# Mutating an antibody Fv against a bacterial endonuclease domain-containing protein

The surface covered by this antibody Fv, on a bacterial endonuclease domain-containing protein, had two parts. One was a loop rich in arginine and glycine, offering positive charges and exposed backbone. The other was a neighbouring helical patch of aromatic, polar and acidic side chains.

Target sequence: MDKITRDKARELRHHPTPQERKLWQYLRGRRLGGFRFRRQHPVGPYILDFYCCERRLAVELDSSQHSFPEHGERDSDRSQTLQAEGIRVLRFWNLDIDRRLQVVAEEIFRALEEV

Starting Fv: VH: QVQLTESGPGLVAPSQSLSITCTVSGFSLTESAIHWVRQPPGKGLEWLVVIEDDDDKFYNSALKSRLSISKDNSKSQVFLKMNSLQTDDTAMYYCAREGADYYWGQGTTLTVSS VL: DIELTQSPATLSVTPGDSVSLSCRASQSVAFRLHWYQQKSHESPRLLIKYTSRPVSGIPSRFSGSGSGTDFTLSINSVETEDFGMYFCQQNLATEDTFGGGTKLEIK

In silico complex, binder last:
């Protein structure tokens, strides 16, 4: 598979989901507690959905790739890599974003304050 | 020390365009959002627009067709343009930095009058 | 957009009185409601952020409370420097909005 095809697939994979767009409205522009979040932040071989460097806090939304039980070994390697970098991870289901987004934002805000 | 300073034309005729500049110091425009807010004489505050650290822009929907915002990170300047001015656009215009605390400029007065 | 309604429009009080200023949102803003003071000929000054968190250096007589759609700024024992305009602001929605203000004036 050539570079053009790989680059195109990479672009398509970084297109935000509806749930990622909804949460970004709460996180953007330092609107949550004055903390800056970045989208699609790389750490080693992994890409974090949302990352606050100032607090080393990642926020991950449920996707089919991250939610499959039969991929638990890959999830363990991801968790060990992030833990080695001192990164805390909050995980939410897409349903949480759709049904209780304000509560999700409050949990994130509380986690930002704990450090 | 964080500072924001607005500068603009002061007096503009109706139907003309407003251009005002916010010059900042003590922080980087690549890390902070800058808002524009106006206040007509003796009245409350009306939010106009924000330009964010990543250059995303969000507008007051009632005014969006007349507003534009841009910035020059290397000059530490944010530019507001408003077209089709009318007398009810007369106000004090402020820029402000969003963050853990808001920092406001001193404002610049715009008078729209023939 | 989210409309913020402040009441009363004017409060006339004697120094030493305790007062409460109300801000009501047309829909929930959760905890993302902030309070500003504006004295004559000055820029707005942030007092309380995120409903109840005072900004550093703000006198302890100022406090905020509420959630969702109903918010209160309280001033315990008003001092002469407290007279002026008070605005609430929300930053939950895409568009920020301000309330119409409450004027705190000497009786």
């Amino acid at each position: 598979m050539d570079k053009i095809t790989r680059d195109k697939a990479r672009e398509l994979r970084h297109h935000p989901t509806p749930q990622e767009r909804k949460l970004w409205q709460y996180l953007r522009g330092r609107r949550l507690g004055g903390f800056r979040f970045r989208r699609q932040h790389p750490v080693g071989p992994y890409i974090l959905d949302f990352y606050c460097c100032e607090r080393r806090l990642a926020v991950e939304l449920d996707s089919s790739q991250h939610s499959f039980p039969e991929h638990g070994e890959r999830d363990s390697d991801r968790s060990q890599t992030l833990q080695a970098e001192g990164i805390r991870v909050l995980r939410f289901w897409n349903l949480d974003i759709d049904r209780r987004l304000q509560v999700v934002a409050e949990e994130i805000f509380r986690a930002l304050e704990e450090v | 020390q964080v500072q924001l300073t607005e500068s603009g034309p002061g007096l503009v005729a109706p139907s003309q365009s407003l251009s005002i500049t916010c010059t900042v110091s003590g922080f980087s425009l690549t890390e902070s959002a800058i808002h524009w807010v106006r206040q007509p004489p003796g009245k409350g505050l009306e939010w106009l627009v924000v330009i964010e650290d990543d250059d995303d822009k969000f507008y007051n929907s009632a005014l969006k067709s007349r507003l534009s915002i841009s910035k020059d990170n290397s000059k530490s300047q944010v530019f507001l343009k408003m077209n089709s001015l009318q007398t009810d656009d007369t106000a004090m215009y402020y820029c402000a930095r969003e963050g853990a605390d808001y920092y406001w400029g001193q404002g610049t007065t715009l008078t729209v009058s023939s | 957009d989210i409309e913020l309604t402040q009441s009363p429009a004017t409060l006339s009080v004697t120094p030493g009185d305790s007062v409460s200023l109300s801000c009501r949102a047309s829909q929930s803003v959760a905890f993302r409601l902030h309070w500003y003071q504006q004295k004559s000929h000055e820029s707005p000054r942030l007092l309380i952020k995120y409903t109840s968190r005072p900004v550093s250096g703000i006198p302890s007589r100022f406090s905020g409370s509420g959630s969702g759609t109903d918010f209160t700024l309280s001033i315990n024992s008003v001092e002469t420097e407290d007279f002026g305009m008070y605005f609430c602001q929300q930053n939950l929605a895409t568009e920020d909005t301000f309330g119409g203000g409450t004027k705190l004036e000497i009786k």

Numbering is sequential along each chain and follows no antibody scheme. All structures and binding outcomes here came from computation, and none was measured.

The target loop ran from Arg28 to Arg39, while the helices contributed Gln25, Tyr26, Gln102, Glu106, Phe109 and Glu113. The heavy chain faced the loop, and the light chain spanned loop and helices. Each trial was compared with its parent, the best design up to that point.

## Trial 1: heavy-chain Gly99→His

Heavy-chain Gly99, in CDR-H3, only grazed target Gly34. With histidine there, the modelled complex seemed far more loosely bound, and the parent was retained.

The variant could not be placed reliably on the target. Glycine takes little space and allows unusual backbone angles, so histidine may have crowded the interface or distorted CDR-H3.

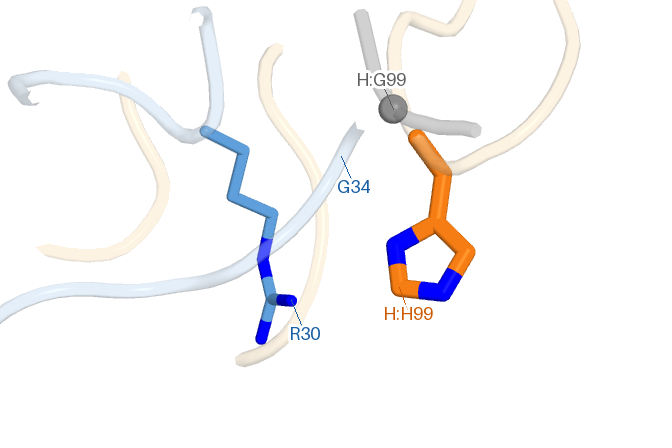
Heavy-chain Gly99→His near target Arg30 and Gly34, with the old side chain in gray, the new one in orange and target residues in blue. Only one of the repeated predictions is pictured each time, with dashes for its possible hydrogen bonds; only those that persist from model to model count as bonds in the text.

## Trial 2: heavy-chain Val50→Ile + light-chain Thr94→Gln

Heavy-chain Val50, in CDR-H2, brushed target Arg28. Light-chain Thr94, in CDR-L3, hydrogen-bonded to target Gln25 and, through its backbone, to Arg28. According to the model, the pair likely diminished binding greatly, and it was dropped.

No dependable structure emerged. Both replacements were larger and may have crowded target Arg28, but their effects could not be separated.

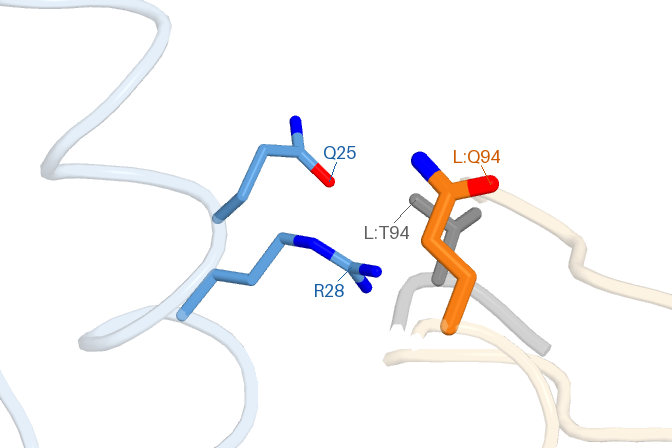
Light-chain Thr94→Gln with target Gln25 and Arg28.

## Trial 3: light-chain Arg32→Asp + Asp96→Ser

Light-chain Arg32, in CDR-L1, hydrogen-bonded to the backbone of target Tyr26 and Arg31, and lay against Arg31 despite their like charges. Light-chain Asp96, in CDR-L3, formed a salt bridge with that same arginine. This variant was predicted to bind far less tightly than the parent and was discarded.

Its placement was uncertain. Aspartate would relieve the repulsion but cannot donate hydrogen bonds to backbone carbonyls, and serine cannot form a salt bridge. Either loss may have mattered.

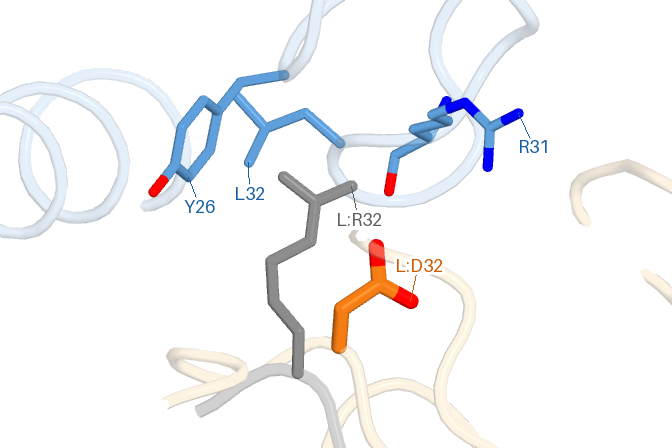
Light-chain Arg32→Asp with target Tyr26, Arg31 and Leu32.

## Trial 4: heavy-chain Thr30→Glu + Glu31→Asp

In CDR-H1, the backbones of Thr30 and Glu31 hydrogen-bonded to target Arg36 and Arg30, respectively. Placed in the parent, the mutations seemed inconsequential for predicted binding and were not kept.

Both bonds survived, although heavy-chain Glu98 lost its salt bridge to target Arg31. These positions probably tolerated the changes because their bonds came from the main chain.

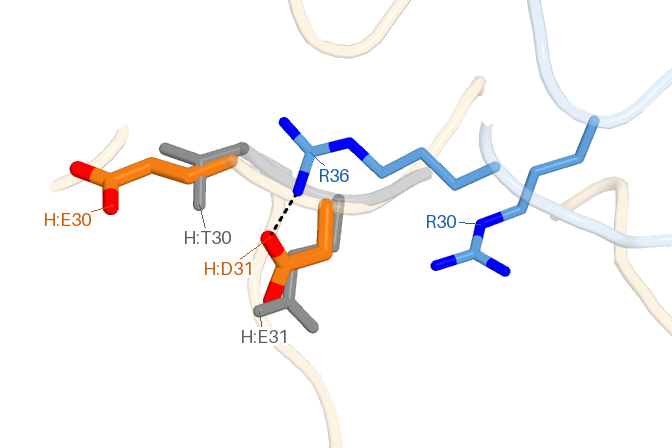
Heavy-chain Thr30→Glu + Glu31→Asp with target Arg30 and Arg36.

## Trial 5: heavy-chain Gly99→Ala

This mutation added just a methyl group where CDR-H3 skimmed target Gly34. Carrying it, the Fv was computed to bind far worse than the parent, which remained in place.

No trustworthy arrangement of the complex was found. So large a penalty for so small an addition suggested very tight space or a backbone shape requiring glycine.

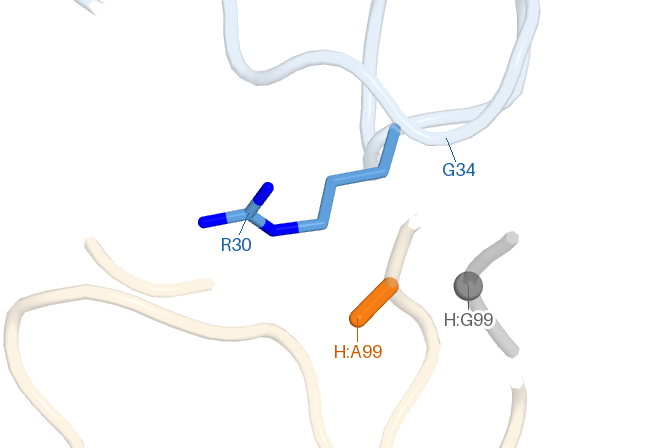
Heavy-chain Gly99→Ala with target Arg30 and Gly34.

## Trial 6: light-chain Ala30→Ser

Light-chain Ala30, in CDR-L1, rested against target Gln102. With serine, the predicted complex seemed more tightly bound, and this variant became the parent.

Ser30 kept the same contact. Elsewhere, target Arg31 lost its salt bridge with heavy-chain Glu98 and its packing with light-chain Arg32, and light-chain Thr94 lost its hydrogen bond to target Gln25. A hydroxyl may suit the polar surroundings, but the contacts did not explain the gain.

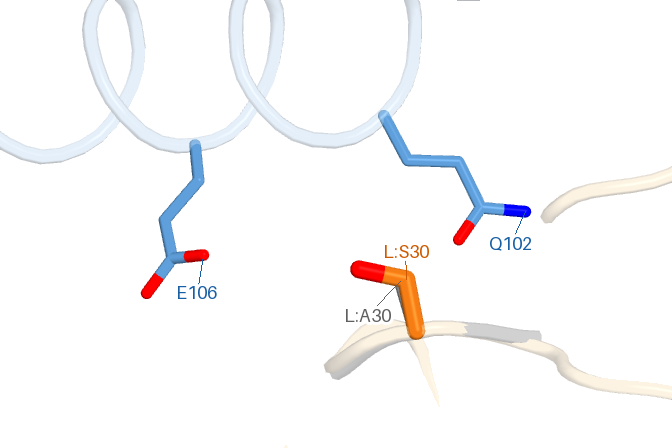
Light-chain Ala30→Ser with target Gln102 and Glu106.

## Trial 7: heavy-chain Gly99→Ala

In the new parent, heavy-chain Gly99 lightly touched both Arg30 and Gly34 of the target. From what the model said, alanine likely diminished binding sharply, so glycine stayed.

Again there was no reliable structure. The light-chain serine had apparently done nothing to relax the constraint on CDR-H3.

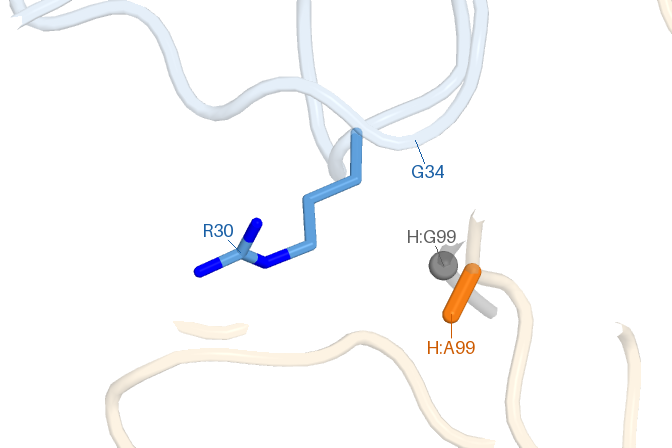
Heavy-chain Gly99→Ala beside target Arg30 and Gly34.

## Trial 8: light-chain Arg53→Lys

Light-chain Arg53, in CDR-L2, lay against target Phe109 and formed a salt bridge with Glu113. By prediction, the lysine variant might well bind far less tightly than the parent, and it was set aside.

Lysine preserved both contacts, and heavy-chain Glu98 even regained its salt bridge to target Arg31, leaving the drop unexplained. Possibly arginine's flat guanidinium group suited this site better than lysine's compact amine.

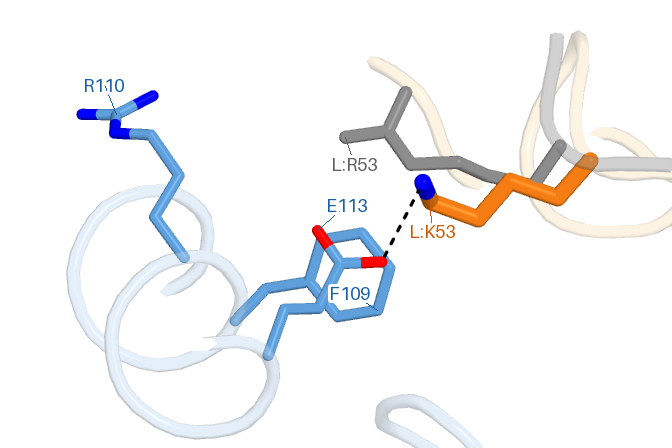
Light-chain Arg53→Lys with target Phe109, Arg110 and Glu113.

## Trial 9: heavy-chain Glu52→Trp

Heavy-chain Glu52, in CDR-H2, sat against target Arg28 and Gly29 and paired with the arginine's charge. In the parent, tryptophan seemed strongly unfavorable to modelled binding and was rejected.

The model settled on no convincing binding mode. Tryptophan can stack with arginine, but here it presumably sacrificed a salt bridge while forcing a bulky ring against the target loop.

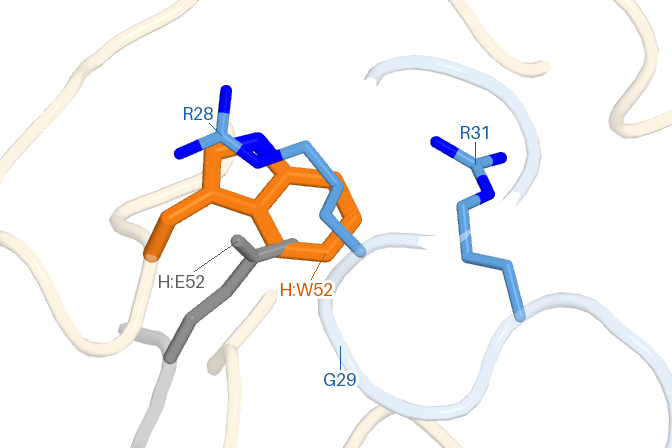
Heavy-chain Glu52→Trp with target Arg28, Gly29 and Arg31.

## Trial 10: heavy-chain Ala100→Gly

Heavy-chain Ala100, in CDR-H3, made glancing contact with target Gly33 and Gly34. Carrying glycine, the Fv was expected to bind much like the parent, so alanine was retained.

Gly100 grazed the same residues and target Arg30, while light-chain Arg32 regained its packing against target Arg31. The methyl group apparently contributed little.

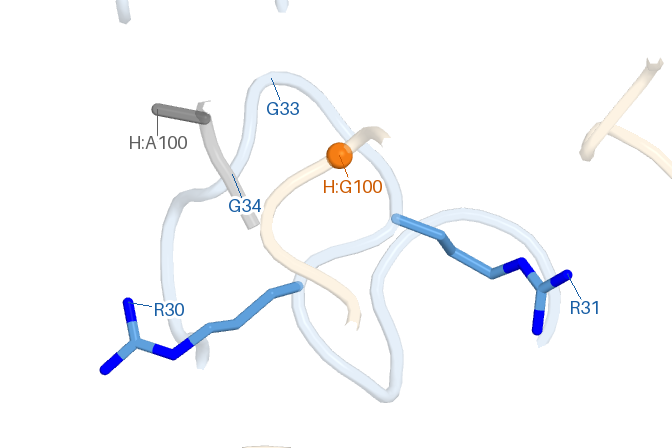
Heavy-chain Ala100→Gly, with the parent laid onto the variant's pose, near target Arg30, Arg31, Gly33 and Gly34.

## Trial 11: heavy-chain Glu98→Asp

Heavy-chain Glu98, in CDR-H3, leaned against target Arg31, without a salt bridge in this parent. With aspartate, the computed complex seemed far more loosely bound, and glutamate stayed.

The new contacts could not be established. Because aspartate kept the charge but was one methylene shorter, reach or loop shape probably mattered here.

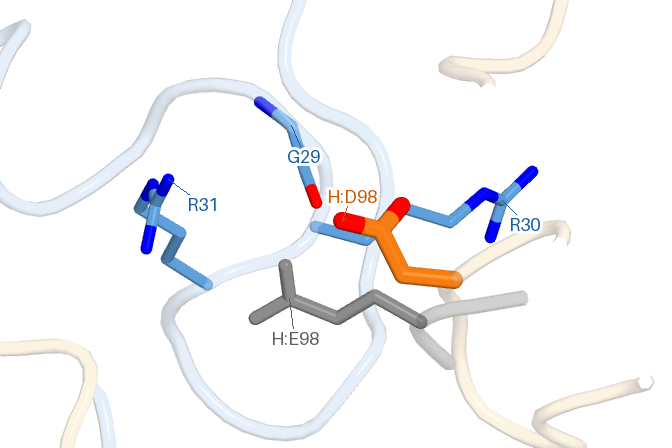
Heavy-chain Glu98→Asp with target Gly29, Arg30 and Arg31.

## Trial 12: light-chain Phe31→Tyr

Light-chain Phe31, in CDR-L1, nestled among target Leu32, Ala105, Glu106 and Phe109. The model indicated that tyrosine likely weakened binding severely, and it was not adopted.

The variant had no well-defined position on the target. This largely nonpolar pocket may have offered the added hydroxyl neither room nor a suitably placed hydrogen-bond partner.

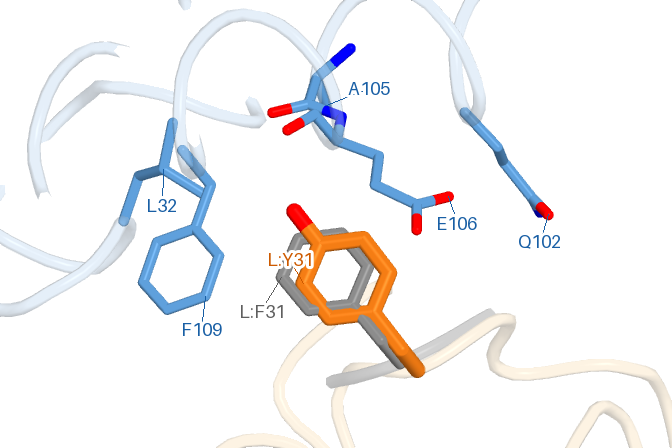
Light-chain Phe31→Tyr, laid onto the parent's pose, with target Leu32, Gln102, Ala105, Glu106 and Phe109.

## Trial 13: light-chain Leu92→Gly + Asp96→Tyr

In CDR-L3, Leu92 contacted target Tyr26, and Asp96 formed a salt bridge with target Arg31. As modelled, the double variant might well bind more tightly than the parent, which it replaced.

Gly92 made no lasting target contact, whereas Tyr96 lay against target Arg31 and hydrogen-bonded to it. Heavy-chain Glu31 gained packing with target Arg36, and light-chain Thr94 lost its backbone bond to target Arg28. An aromatic ring can interact well with arginine at a lower cost of burial than a carboxylate, and glycine may have let the loop adjust. Neither mutation was tested alone, so neither could be credited.

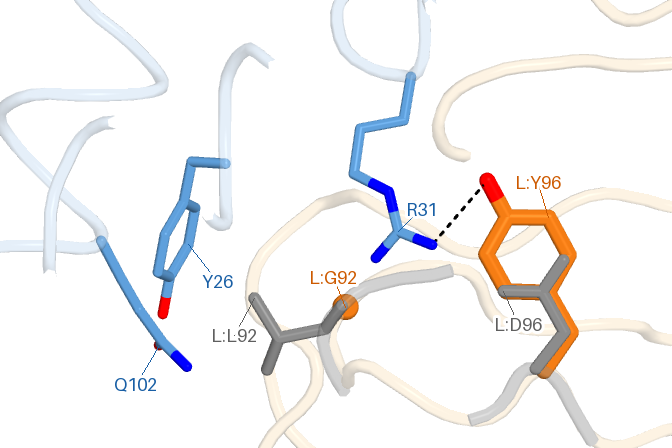
Light-chain Leu92→Gly + Asp96→Tyr with target Tyr26, Arg31 and Gln102.

## Trial 14: heavy-chain Ser32→Ile + light-chain Arg32→Ala

Heavy-chain Ser32, in CDR-H1, just reached target Arg30. Light-chain Arg32 now rested on target Tyr26 and still bonded to the backbone of Tyr26 and Arg31. Together, the mutations seemed highly unfavorable to predicted binding and were abandoned.

No credible complex was obtained. As in trial 3, removing the arginine's hydrogen bonds was a plausible cause, although the branched isoleucine could also have interfered.

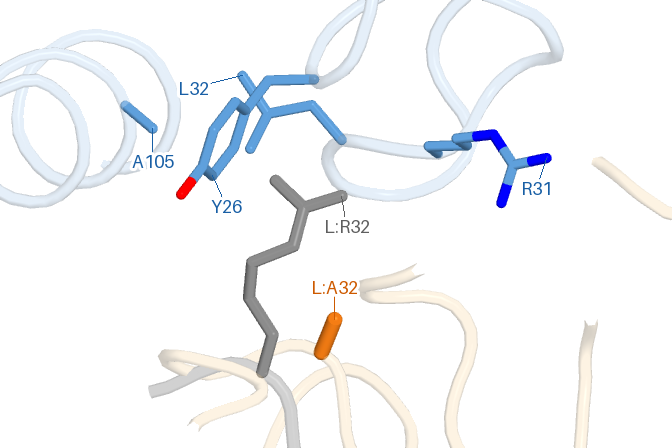
Light-chain Arg32→Ala with target Tyr26, Arg31, Leu32 and Ala105.

## Trial 15: heavy-chain Ser32→Tyr

Here heavy-chain Ser32, with its marginal contact to target Arg30, was changed alone. Carrying tyrosine, the Fv was predicted to bind better than the parent, and the mutation was kept.

Tyr32 pressed against target Arg30, while heavy-chain Glu31 lost its packing with target Arg36. The ring probably gave Arg30 a broad contact surface that serine was too small to supply.

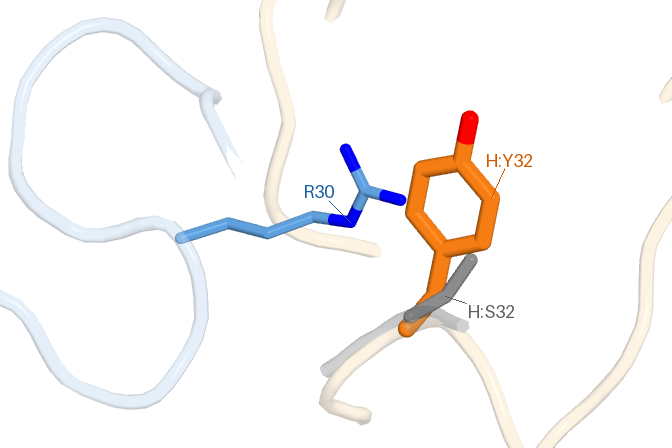
Heavy-chain Ser32→Tyr with target Arg30.

## The resulting design

The best design combined heavy-chain Ser32→Tyr with light-chain Ala30→Ser + Leu92→Gly + Asp96→Tyr. It was predicted to bind far better than the starting Fv, with a confidently modelled interface. In this structure, light-chain Tyr96 still lay against target Arg31, though without the hydrogen bond.

Final Fv: VH: QVQLTESGPGLVAPSQSLSITCTVSGFSLTEYAIHWVRQPPGKGLEWLVVIEDDDDKFYNSALKSRLSISKDNSKSQVFLKMNSLQTDDTAMYYCAREGADYYWGQGTTLTVSS VL: DIELTQSPATLSVTPGDSVSLSCRASQSVSFRLHWYQQKSHESPRLLIKYTSRPVSGIPSRFSGSGSGTDFTLSINSVETEDFGMYFCQQNGATEYTFGGGTKLEIK

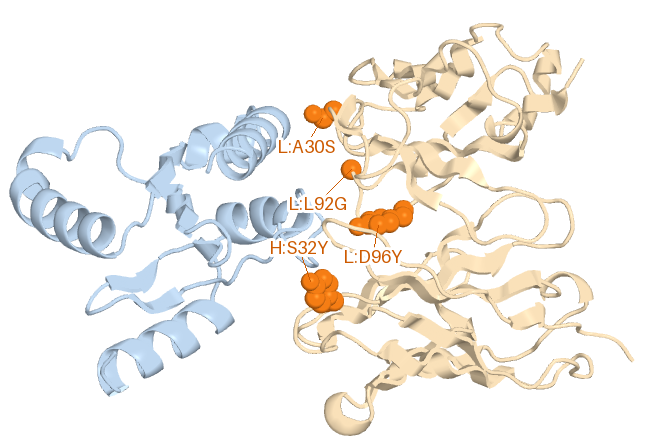
The whole final complex, with the target in pale blue, the Fv in pale orange and side chains that differ from the start as orange spheres.

## What this target wanted from a binder

Along the target's arginine-rich loop, the predictions favored a mixture of acids and aromatic rings. Heavy-chain Glu52, Asp53 and Asp54 paired with target Arg28, Arg36 and Arg39, although the two aspartates were never varied. Heavy-chain Tyr32 covered target Arg30, while heavy-chain Glu98 and light-chain Tyr96, introduced together with Gly92, met target Arg31.

On the helical side, they favored a nonpolar ring at light-chain Phe31 and arginine at light-chain position 53, opposite target Glu113. Light-chain Arg32 and Tyr50 supplied hydrogen bonds to the target backbone, though the former was changed only in pairs and the latter not at all.

The predictions argued against adding a side chain at heavy-chain Gly99 or trading heavy-chain Glu52 for a bulky ring. They also discouraged trusting a mutation because it looked conservative: heavy-chain Glu98→Asp, light-chain Phe31→Tyr and light-chain Arg53→Lys each cost a great deal of predicted binding.